The target was a thioesterase from Pseudomonadota.

Target sequence: MGHMNVMYYINFFDQASCHALSACGYKWTEMGDQNMGFADVKHTVEYKGEQKVGSPIVVESCVTRRGRTSLTLKHRMTNAETGELAATMEVITIHFDLAARKPVPLREDTIELIDSLLVENPED

Starting minibinder sequence: GGKPVFVYLGAAVLFPPEAKDEEDEEKLAELEAELRKEQSESQYLSSLYFQELASKDADEEALQNLRQEMQKVLAKVIKIARKIRKLLNR

Predicted starting complex, target first:
């Protein structure tokens, strides 16, 4: 019972991460063609309020930190009818060469863009 | 705050239920298909919004128009969610 609810939350948060990475200049099709990707190394999930089956939800995301090879993302899931905060996830993800299976630096052409989008210490 | 927050309006219905009988199964499948269509539209609009937000000279009017379109999709998702809940509670 509870495991299936967690799986849905994680799936929505993963989709949100893809969109946030695209906004940072990392589009799925381009990364796949270059055998590059991002590998999540840490998830911190907080379940803030129970949601009934059939609840409409919205996920909002931001970038909170940029490292040499890494990004930290923060996601908020809210109930679209009530505005209730359902869950949050913080993600640490690493730019990664899929063939070599090693971390690599973030692309130089994305640094200024990422830094312009950073949100430090977002409110829950 | 003063800085923008990414907005992903991946509007969805949390954990679609299993139908109780064959008639309800068909109705639920139709609602889920309608939901997937609206979810795809939400993702498309969100991608356009992030693309515009990340552009060198982001157009605030374009961002506002995209937010309005995303709100219309969200309203449809809420209506679908209500139909699903009514089906579950029959």
């Amino acid at each position: 019972m509870g495991h299936m609810n967690v799986m849905y939350y994680i799936n929505f948060f993963d989709q949100a991460s893809c969109h946030a990475l695209s906004a940072c200049g990392y589009k799925w099709t381009e990364m796949g063609d270059q055998n590059m990707g991002f590998a999540d190394v840490k998830h911190t999930v907080e379940y803030k309020g129970e949601q009934k089956v059939g609840s409409p939800i919205v996920v909002e995301s931001c970038v909170t930190r940029r490292g040499r090879t890494s990004l930290t993302l923060k996601h908020r899931m809210t109930n679209a009818e009530t505005g209730e905060l359902a869950a949050t996830m913080e993600v640490i993800t690493i730019h990664f060469d899929l063939a070599a299976r090693k971390p690599v630096p973030l692309r130089e052409d994305t640094i200024e863009l990422i830094d312009s989008l950073l949100v430090e210490n977002p409110e829950d | 705050g003063g800085k923008p927050v990414f907005v992903y309006l991946g509007a969805a219905v949390l954990f679609p239920p299993e139908a109780k009988d064959e008639e309800d199964e068909e109705k639920l499948a139709e609602l889920e298909a309608e939901l997937r269509k609206e979810q795809s539209e939400s993702q498309y609009l969100s991608s356009l919004y992030f693309q515009e937000l990340a552009s060198k000279d982001a157009d605030e009017e374009a961002l506002q128009n995209l937010r309005q379109e995303m709100q219309k999709v969200l309203a449809k998702v809420i209506k679908i969610a209500r139909k699903i809940r009514k089906l579950l509670n029959r």

All structures and effects on binding described here came from computational prediction, and none was measured in the laboratory.

## Mutant 1: L9F+A81I

L9F+A81I was predicted to impair binding relative to the starting sequence, which remained the parent. Both larger side chains kept their original partners: F9, on the binder's strand, lay against target V58, and I81, on its second helix, against target P56. Elsewhere, binder F15 reached target G54, but binder Q43 and R85 lost their packing against target H19 and G54, respectively. The added bulk may have disturbed the fit.

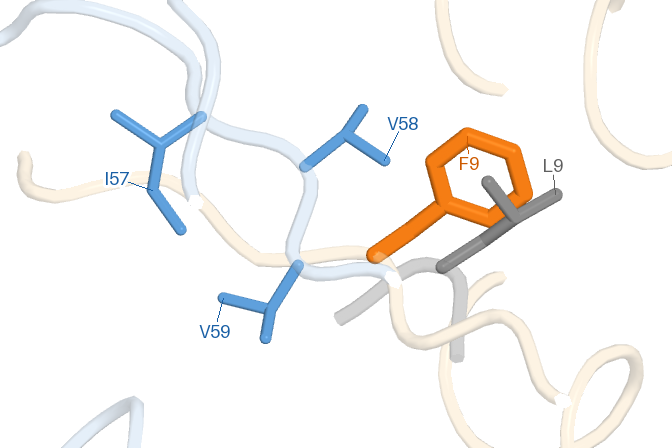
L9F beside target I57, V58 and V59, with the old side chain in gray, the new one in orange and target residues in blue. In every panel, a dashed line is a polar contact in that particular model; the description keeps to bonds found in a majority of the models.

## Mutant 2: P17W+I78H

P17W+I78H scored far below the parent sequence and was discarded. Binder P17, in a loop, had made no consistent target contact, whereas I78, on the second helix, had rested against target P56, A80 and E81. The mutant could not be placed reliably on the target. Histidine may have suited that largely nonpolar patch poorly, although removing the loop proline could also have contributed.

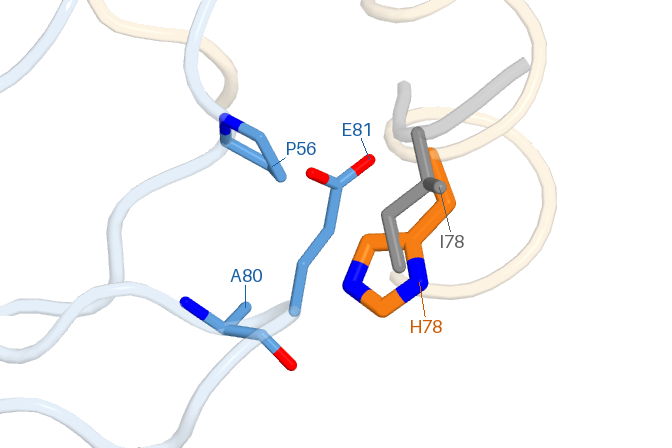
I78H with target P56, A80 and E81.

## Mutant 3: Y8V+F15M

Y8V+F15M was expected to leave affinity about unchanged, so the parent was kept. Binder Y8 had contacted target A16, H19 and V59 and formed a backbone hydrogen bond with V59; valine only grazed V59. In the binder's loop, M15 traded the packing of F15 against target M4 and Y8 for a backbone hydrogen bond to that tyrosine. The contacts did not explain why these losses were tolerated.

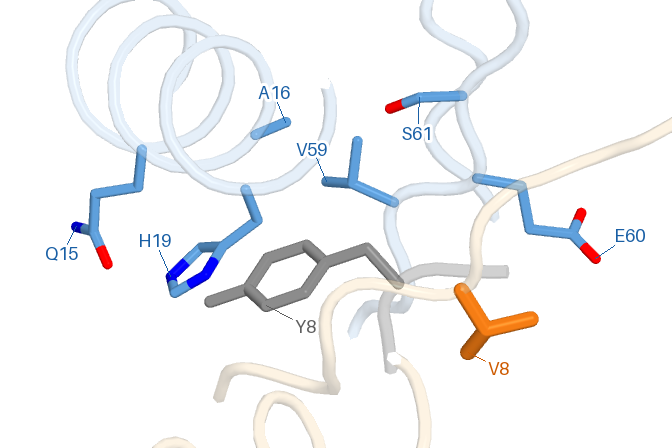
Y8V with target Q15, A16, H19 and V59 to S61.

## Mutant 4: A54V+L74I

A54V+L74I outperformed the parent sequence in silico and replaced it. On the binder's first helix, A54 had scarcely reached target L113, while valine sat firmly against it. On the second helix, L74 had packed against target V58, but isoleucine only brushed V58 and A80. Better hydrophobic contact with L113 was a plausible source of the gain, though neither substitution was tested alone.

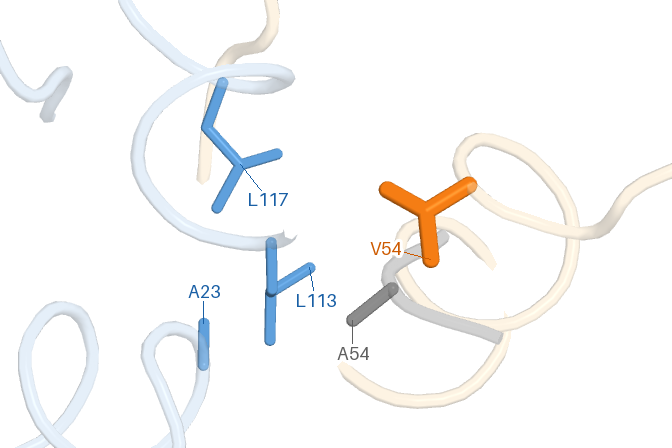
A54V with target A23, L113 and L117.

## Mutant 5: K3I+R85N

K3I+R85N was expected to reduce affinity and was not retained. Binder position 3, in a loop, touched target V119 only lightly as either residue. On the second helix, R85 had formed a salt bridge with target E81 and a hydrogen bond to the backbone of G54. The shorter, uncharged asparagine made neither and merely skimmed target V53 and G54, which probably accounted for the decline.

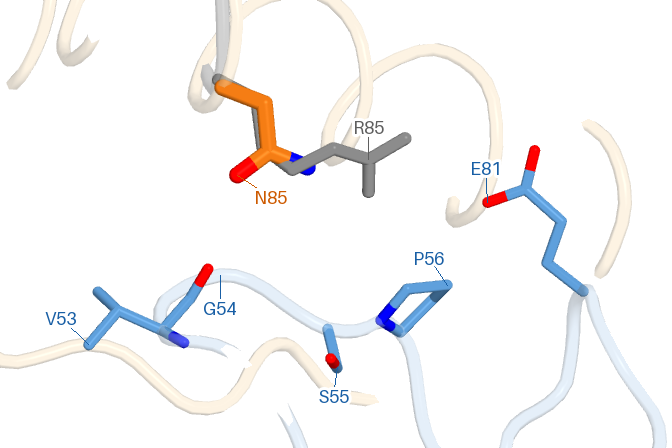
R85N with target V53 to P56 and E81.

## Mutant 6: Q43L+A81V

Q43L+A81V was predicted to impair binding severely, and the parent stood. L43, on the binder's first helix, made fuller contact with target H19 than glutamine had, and V81 stayed against target P56. However, binder I78 lost P56, and R85 lost its hydrogen bond to target G54. Together with mutant 1, this suggested that a branched side chain at position 81 might hold the second helix away from the target.

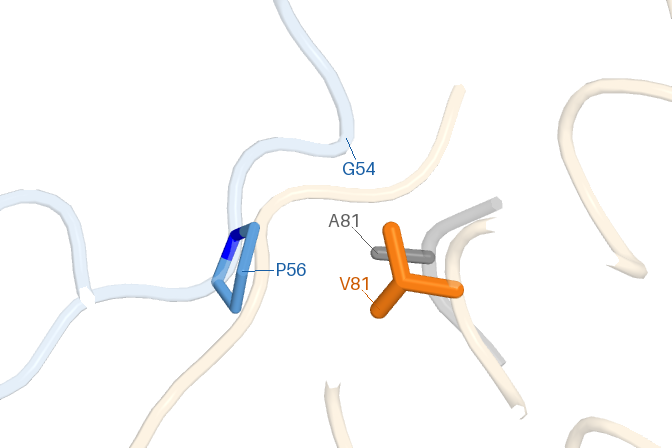
A81V with target G54 and P56.

## Mutant 7: A11V+F15E

A11V+F15E scored level with the parent sequence and was not adopted. The glancing contacts of binder strand position 11 shifted from target P56 and I57 to I57 and V58. Binder F15 had lain against target N5, Y8 and V53, whereas glutamate retained only Y8. As in mutant 3, an aromatic ring at this loop position appeared dispensable.

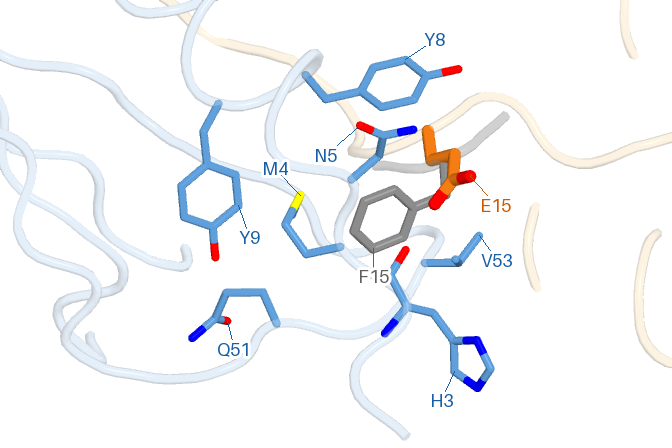
F15E with target H3, M4, N5, Y8, Y9, Q51 and V53.

## Mutant 8: G10I+V13F

G10I+V13F underperformed the parent in silico and was set aside. Binder V13, in a loop, had contacted target G54; phenylalanine spread across target H3, M4, Y8, K52 and V53, with backbone hydrogen bonds to G54 and S55. Strand position 10 remained in marginal contact, with target I57 and V58 in place of F12 and I57. The broader interface thus brought no net benefit, possibly because isoleucine was too bulky where glycine had been.

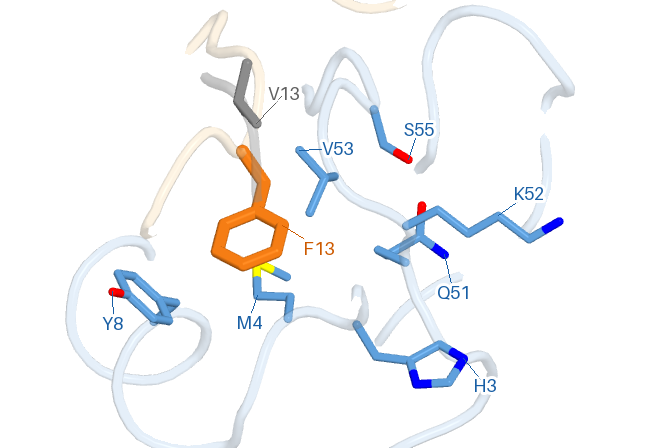
V13F with target H3, M4, Y8, Q51 to V53 and S55.

## Mutant 9: A11M+F50L+R85F

A11M+F50L+R85F was expected to hurt binding greatly and was dropped. In the parent, binder A11 had lightly touched target P56 and I57, F50 on the first helix had covered target A23 and L117, and R85 had engaged target G54 and E81. No dependable binding mode emerged for the mutant. Phenylalanine could not supply the polar interactions of R85, a likely liability, but the effects of the three substitutions were inseparable.

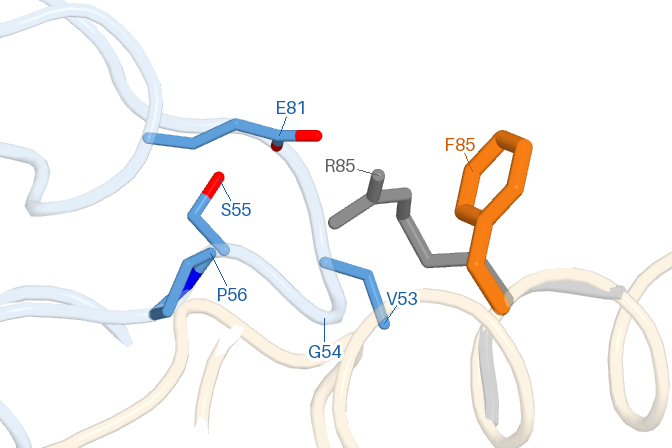
R85F, superimposed on the parent's pose, with target V53 to P56 and E81.

## Mutant 10: G10A+A11V+F50V

G10A+A11V+F50V was predicted to improve binding and became the parent sequence. Binder A10 formed a backbone hydrogen bond with target V59, where glycine had made only faint contacts with F12 and I57. V11 just reached target I57, and V50 kept target L117 while giving up A23. Binder Q43 also gained a hydrogen bond to target H19. Alanine and valine are less flexible than glycine and more strand-prone than alanine, respectively, so they may have steadied pairing with the target's strand.

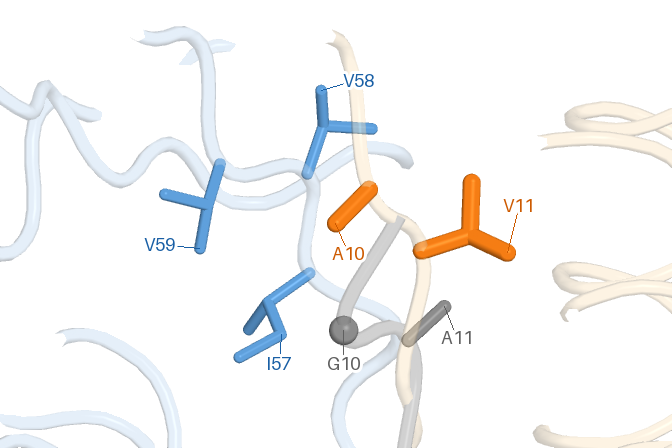
G10A and A11V with target I57 to V59, the old binder overlaid on the new pose.

## Mutant 11: F6R+I78W

F6R+I78W scored far below the parent and was not carried forward. Binder F6, on the strand, had lain against target S61 and C62, and I78 against target P56, A80 and E81. The mutant's position on the target was uncertain. Either a charge at the first hydrophobic contact or a large ring at the second could have been responsible; histidine at position 78 had accompanied a similar result.

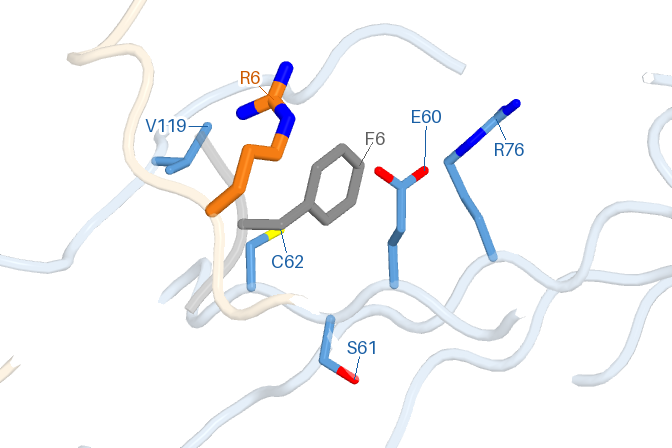
F6R with target E60 to C62, R76 and V119.

## Mutant 12: A10R+V77S

A10R+V77S was expected to reduce affinity, leaving the parent in place. Binder R10 lost the backbone hydrogen bond to target V59 and only brushed I57. On the second helix, serine lost the slight contact that V77 had made with target P56. As with isoleucine in mutant 8, a large side chain at position 10 may have hindered close approach of the strands.

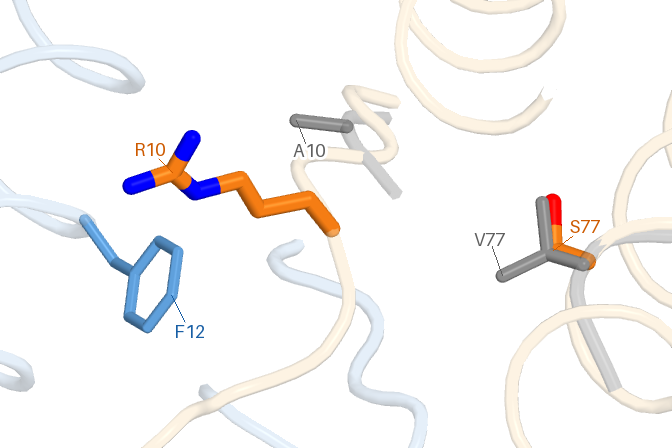
A10R and V77S with target F12, the old binder overlaid on the new pose.

## Mutant 13: A10S+Q43M

A10S+Q43M performed on a par with the parent in silico and was not kept. Binder S10 preserved the backbone hydrogen bond to target V59, consistent with a preference for small residues there. M43 still lay against target H19 but lacked the glutamine's hydrogen bond, and binder L14 gained contact with target Y9. The hydrogen bond from position 43 therefore seemed nonessential.

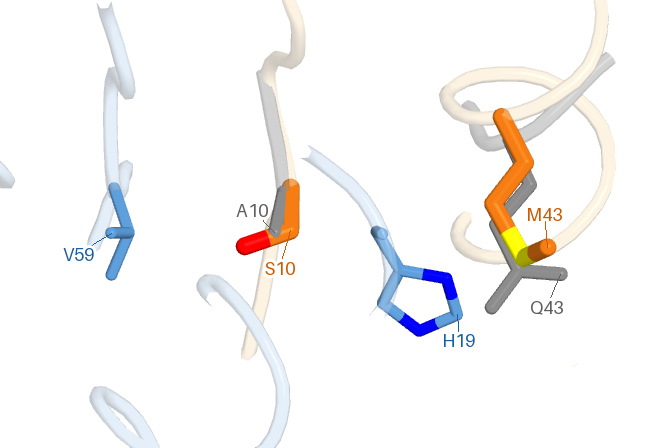
A10S and Q43M with target H19 and V59.

## Mutant 14: E22P+S46D

E22P+S46D was expected to enhance affinity, and both substitutions were carried forward. Neither position, both on the binder's first helix, had contacted the target consistently, and P22 still did not. D46 formed a hydrogen bond to target H19, while binder Q43 lost its own. Binder P4 also gained target L117 and V119, and A12 gained target S55. A carboxylate is a good partner for histidine and may have helped, although proline near the start of the helix could have acted indirectly.

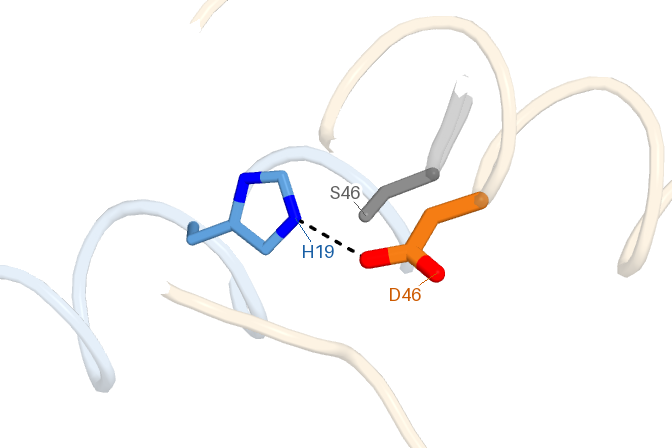
S46D with target H19.

## Mutant 15: S47I+L53Y

S47I+L53Y scored above the parent sequence and succeeded it. Both positions lay on the binder's first helix and had lacked stable target contacts. I47 remained without any, while Y53 lightly touched target S116 and L117. Binder K3 gained hydrogen bonds to the backbones of target S116 and L118, though P4 lost target V119. The predicted gain may have come indirectly, through better seating of the binder's N-terminus.

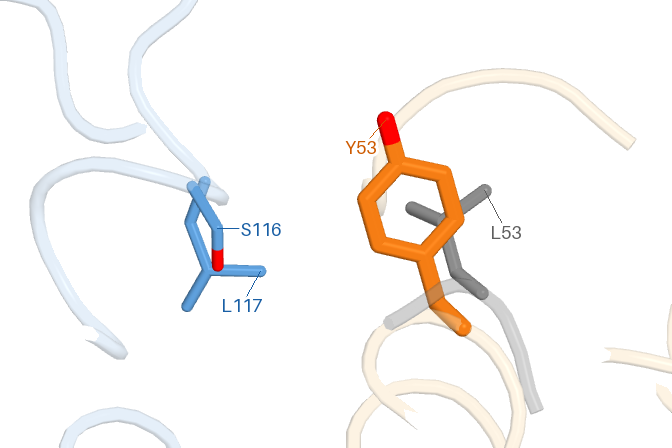
L53Y with target S116 and L117.

## Mutant 16: V5L+Y8F

V5L+Y8F was predicted to impair binding and was discarded. Binder V5, just before the strand, had rested on target E60; leucine only skimmed C62 and V119. Binder Y8 had contacted target F12, Q15, A16 and V59, with a backbone hydrogen bond to V59, but phenylalanine merely grazed V59 and E60. Binder K3 also lost its hydrogen bond to target S116. The strand may have shifted, but the missing hydroxyl was not clearly the cause, since mutant 3 had tolerated valine here.

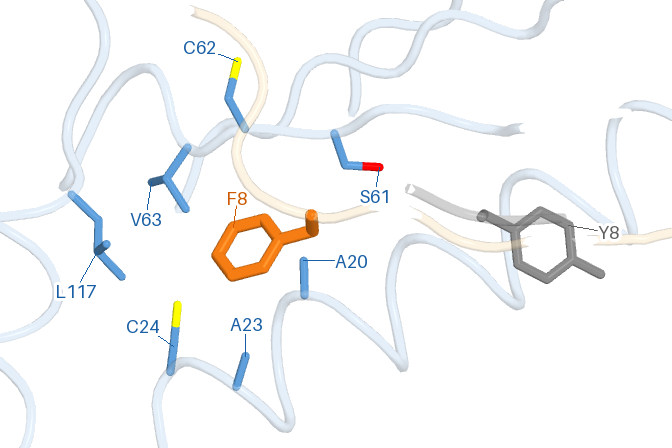
Y8F with target A20, A23, C24, S61 to V63 and L117, the old binder overlaid on the new pose.

## Mutant 17: L9V+L14V

L9V+L14V was expected to neither help nor hurt, and the parent was retained. Binder V9 touched target I57 and V58 only lightly, whereas leucine had sat firmly on V58. In the loop, V14 contacted target Y8 as leucine had. Binder I74 gained contact with target V58, perhaps compensating for the shorter side chain.

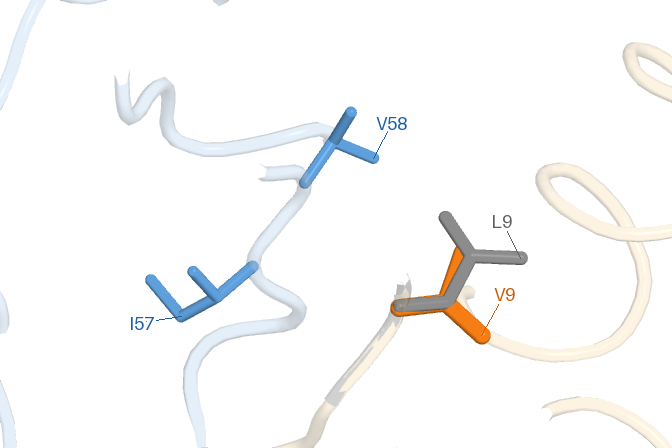
L9V with target I57 and V58.

## Mutant 18: L9I+L14M

L9I+L14M scored about the same as the parent and was not adopted. Binder I9 loosened the contact with target V58 and brushed I57, while M14 stayed against target Y8. Binder I74 again picked up target V58, and A12 gained target F12. Both substituted positions appeared to accept a range of nonaromatic hydrophobic residues.

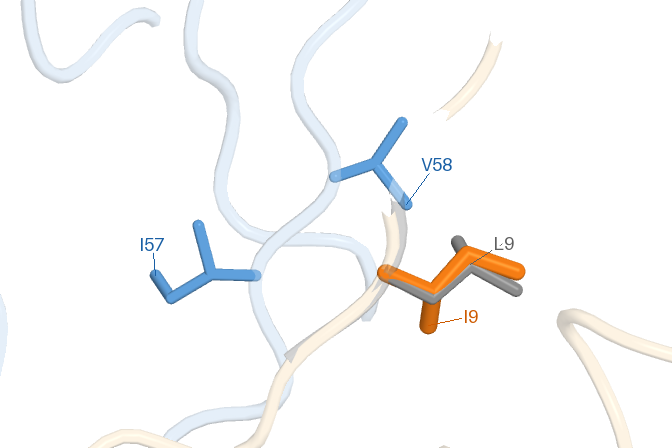
L9I with target I57 and V58.

## Final design and target preferences

The best design was mutant 15, which carried G10A+A11V+E22P+S46D+S47I+F50V+L53Y+A54V+L74I. It scored far above the starting sequence, and its interface was predicted with confidence.

Final sequence: GGKPVFVYLAVAVLFPPEAKDPEDEEKLAELEAELRKEQSESQYLDILYVQEYVSKDADEEALQNLRQEMQKVIAKVIKIARKIRKLLNR

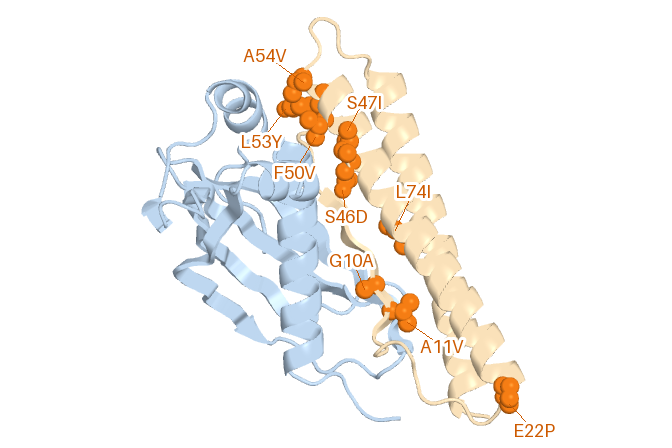
The final complex, with the target in pale blue, the binder in pale orange and side chains that differ from the start as orange spheres.

The predictions favored a binder strand paired with the target's G54 to S61 segment, through backbone hydrogen bonds from binder F6, Y8, A10 and A12. Along it, they favored a hydrophobic residue at position 6 against target A20 and A23, an aliphatic one at position 9 against target V58, and a small one at position 10. Binder Y8 covered target F12, Q15 and A16, although it had not proved indispensable.

On the first helix, the favored arrangement placed D46 at target H19, with V50 and V54 against target L117 and L113. Nearby, binder K3 bonded to the backbones of target S116 and L118. On the second helix, the predictions favored I78 and a small A81 over target P56, with R82 and R85 forming salt bridges to target E81 and R85 also bonding to the backbone of target G54.

Because substitutions were always combined, individual effects remained inferences. With that limit, the predictions argued against bulky residues at binder positions 10 and 81, rings at 9 and 78, arginine at 6 and removal of R85. Binder loop positions 14 and 15 appeared permissive, and additional contacts alone did not ensure better predicted binding.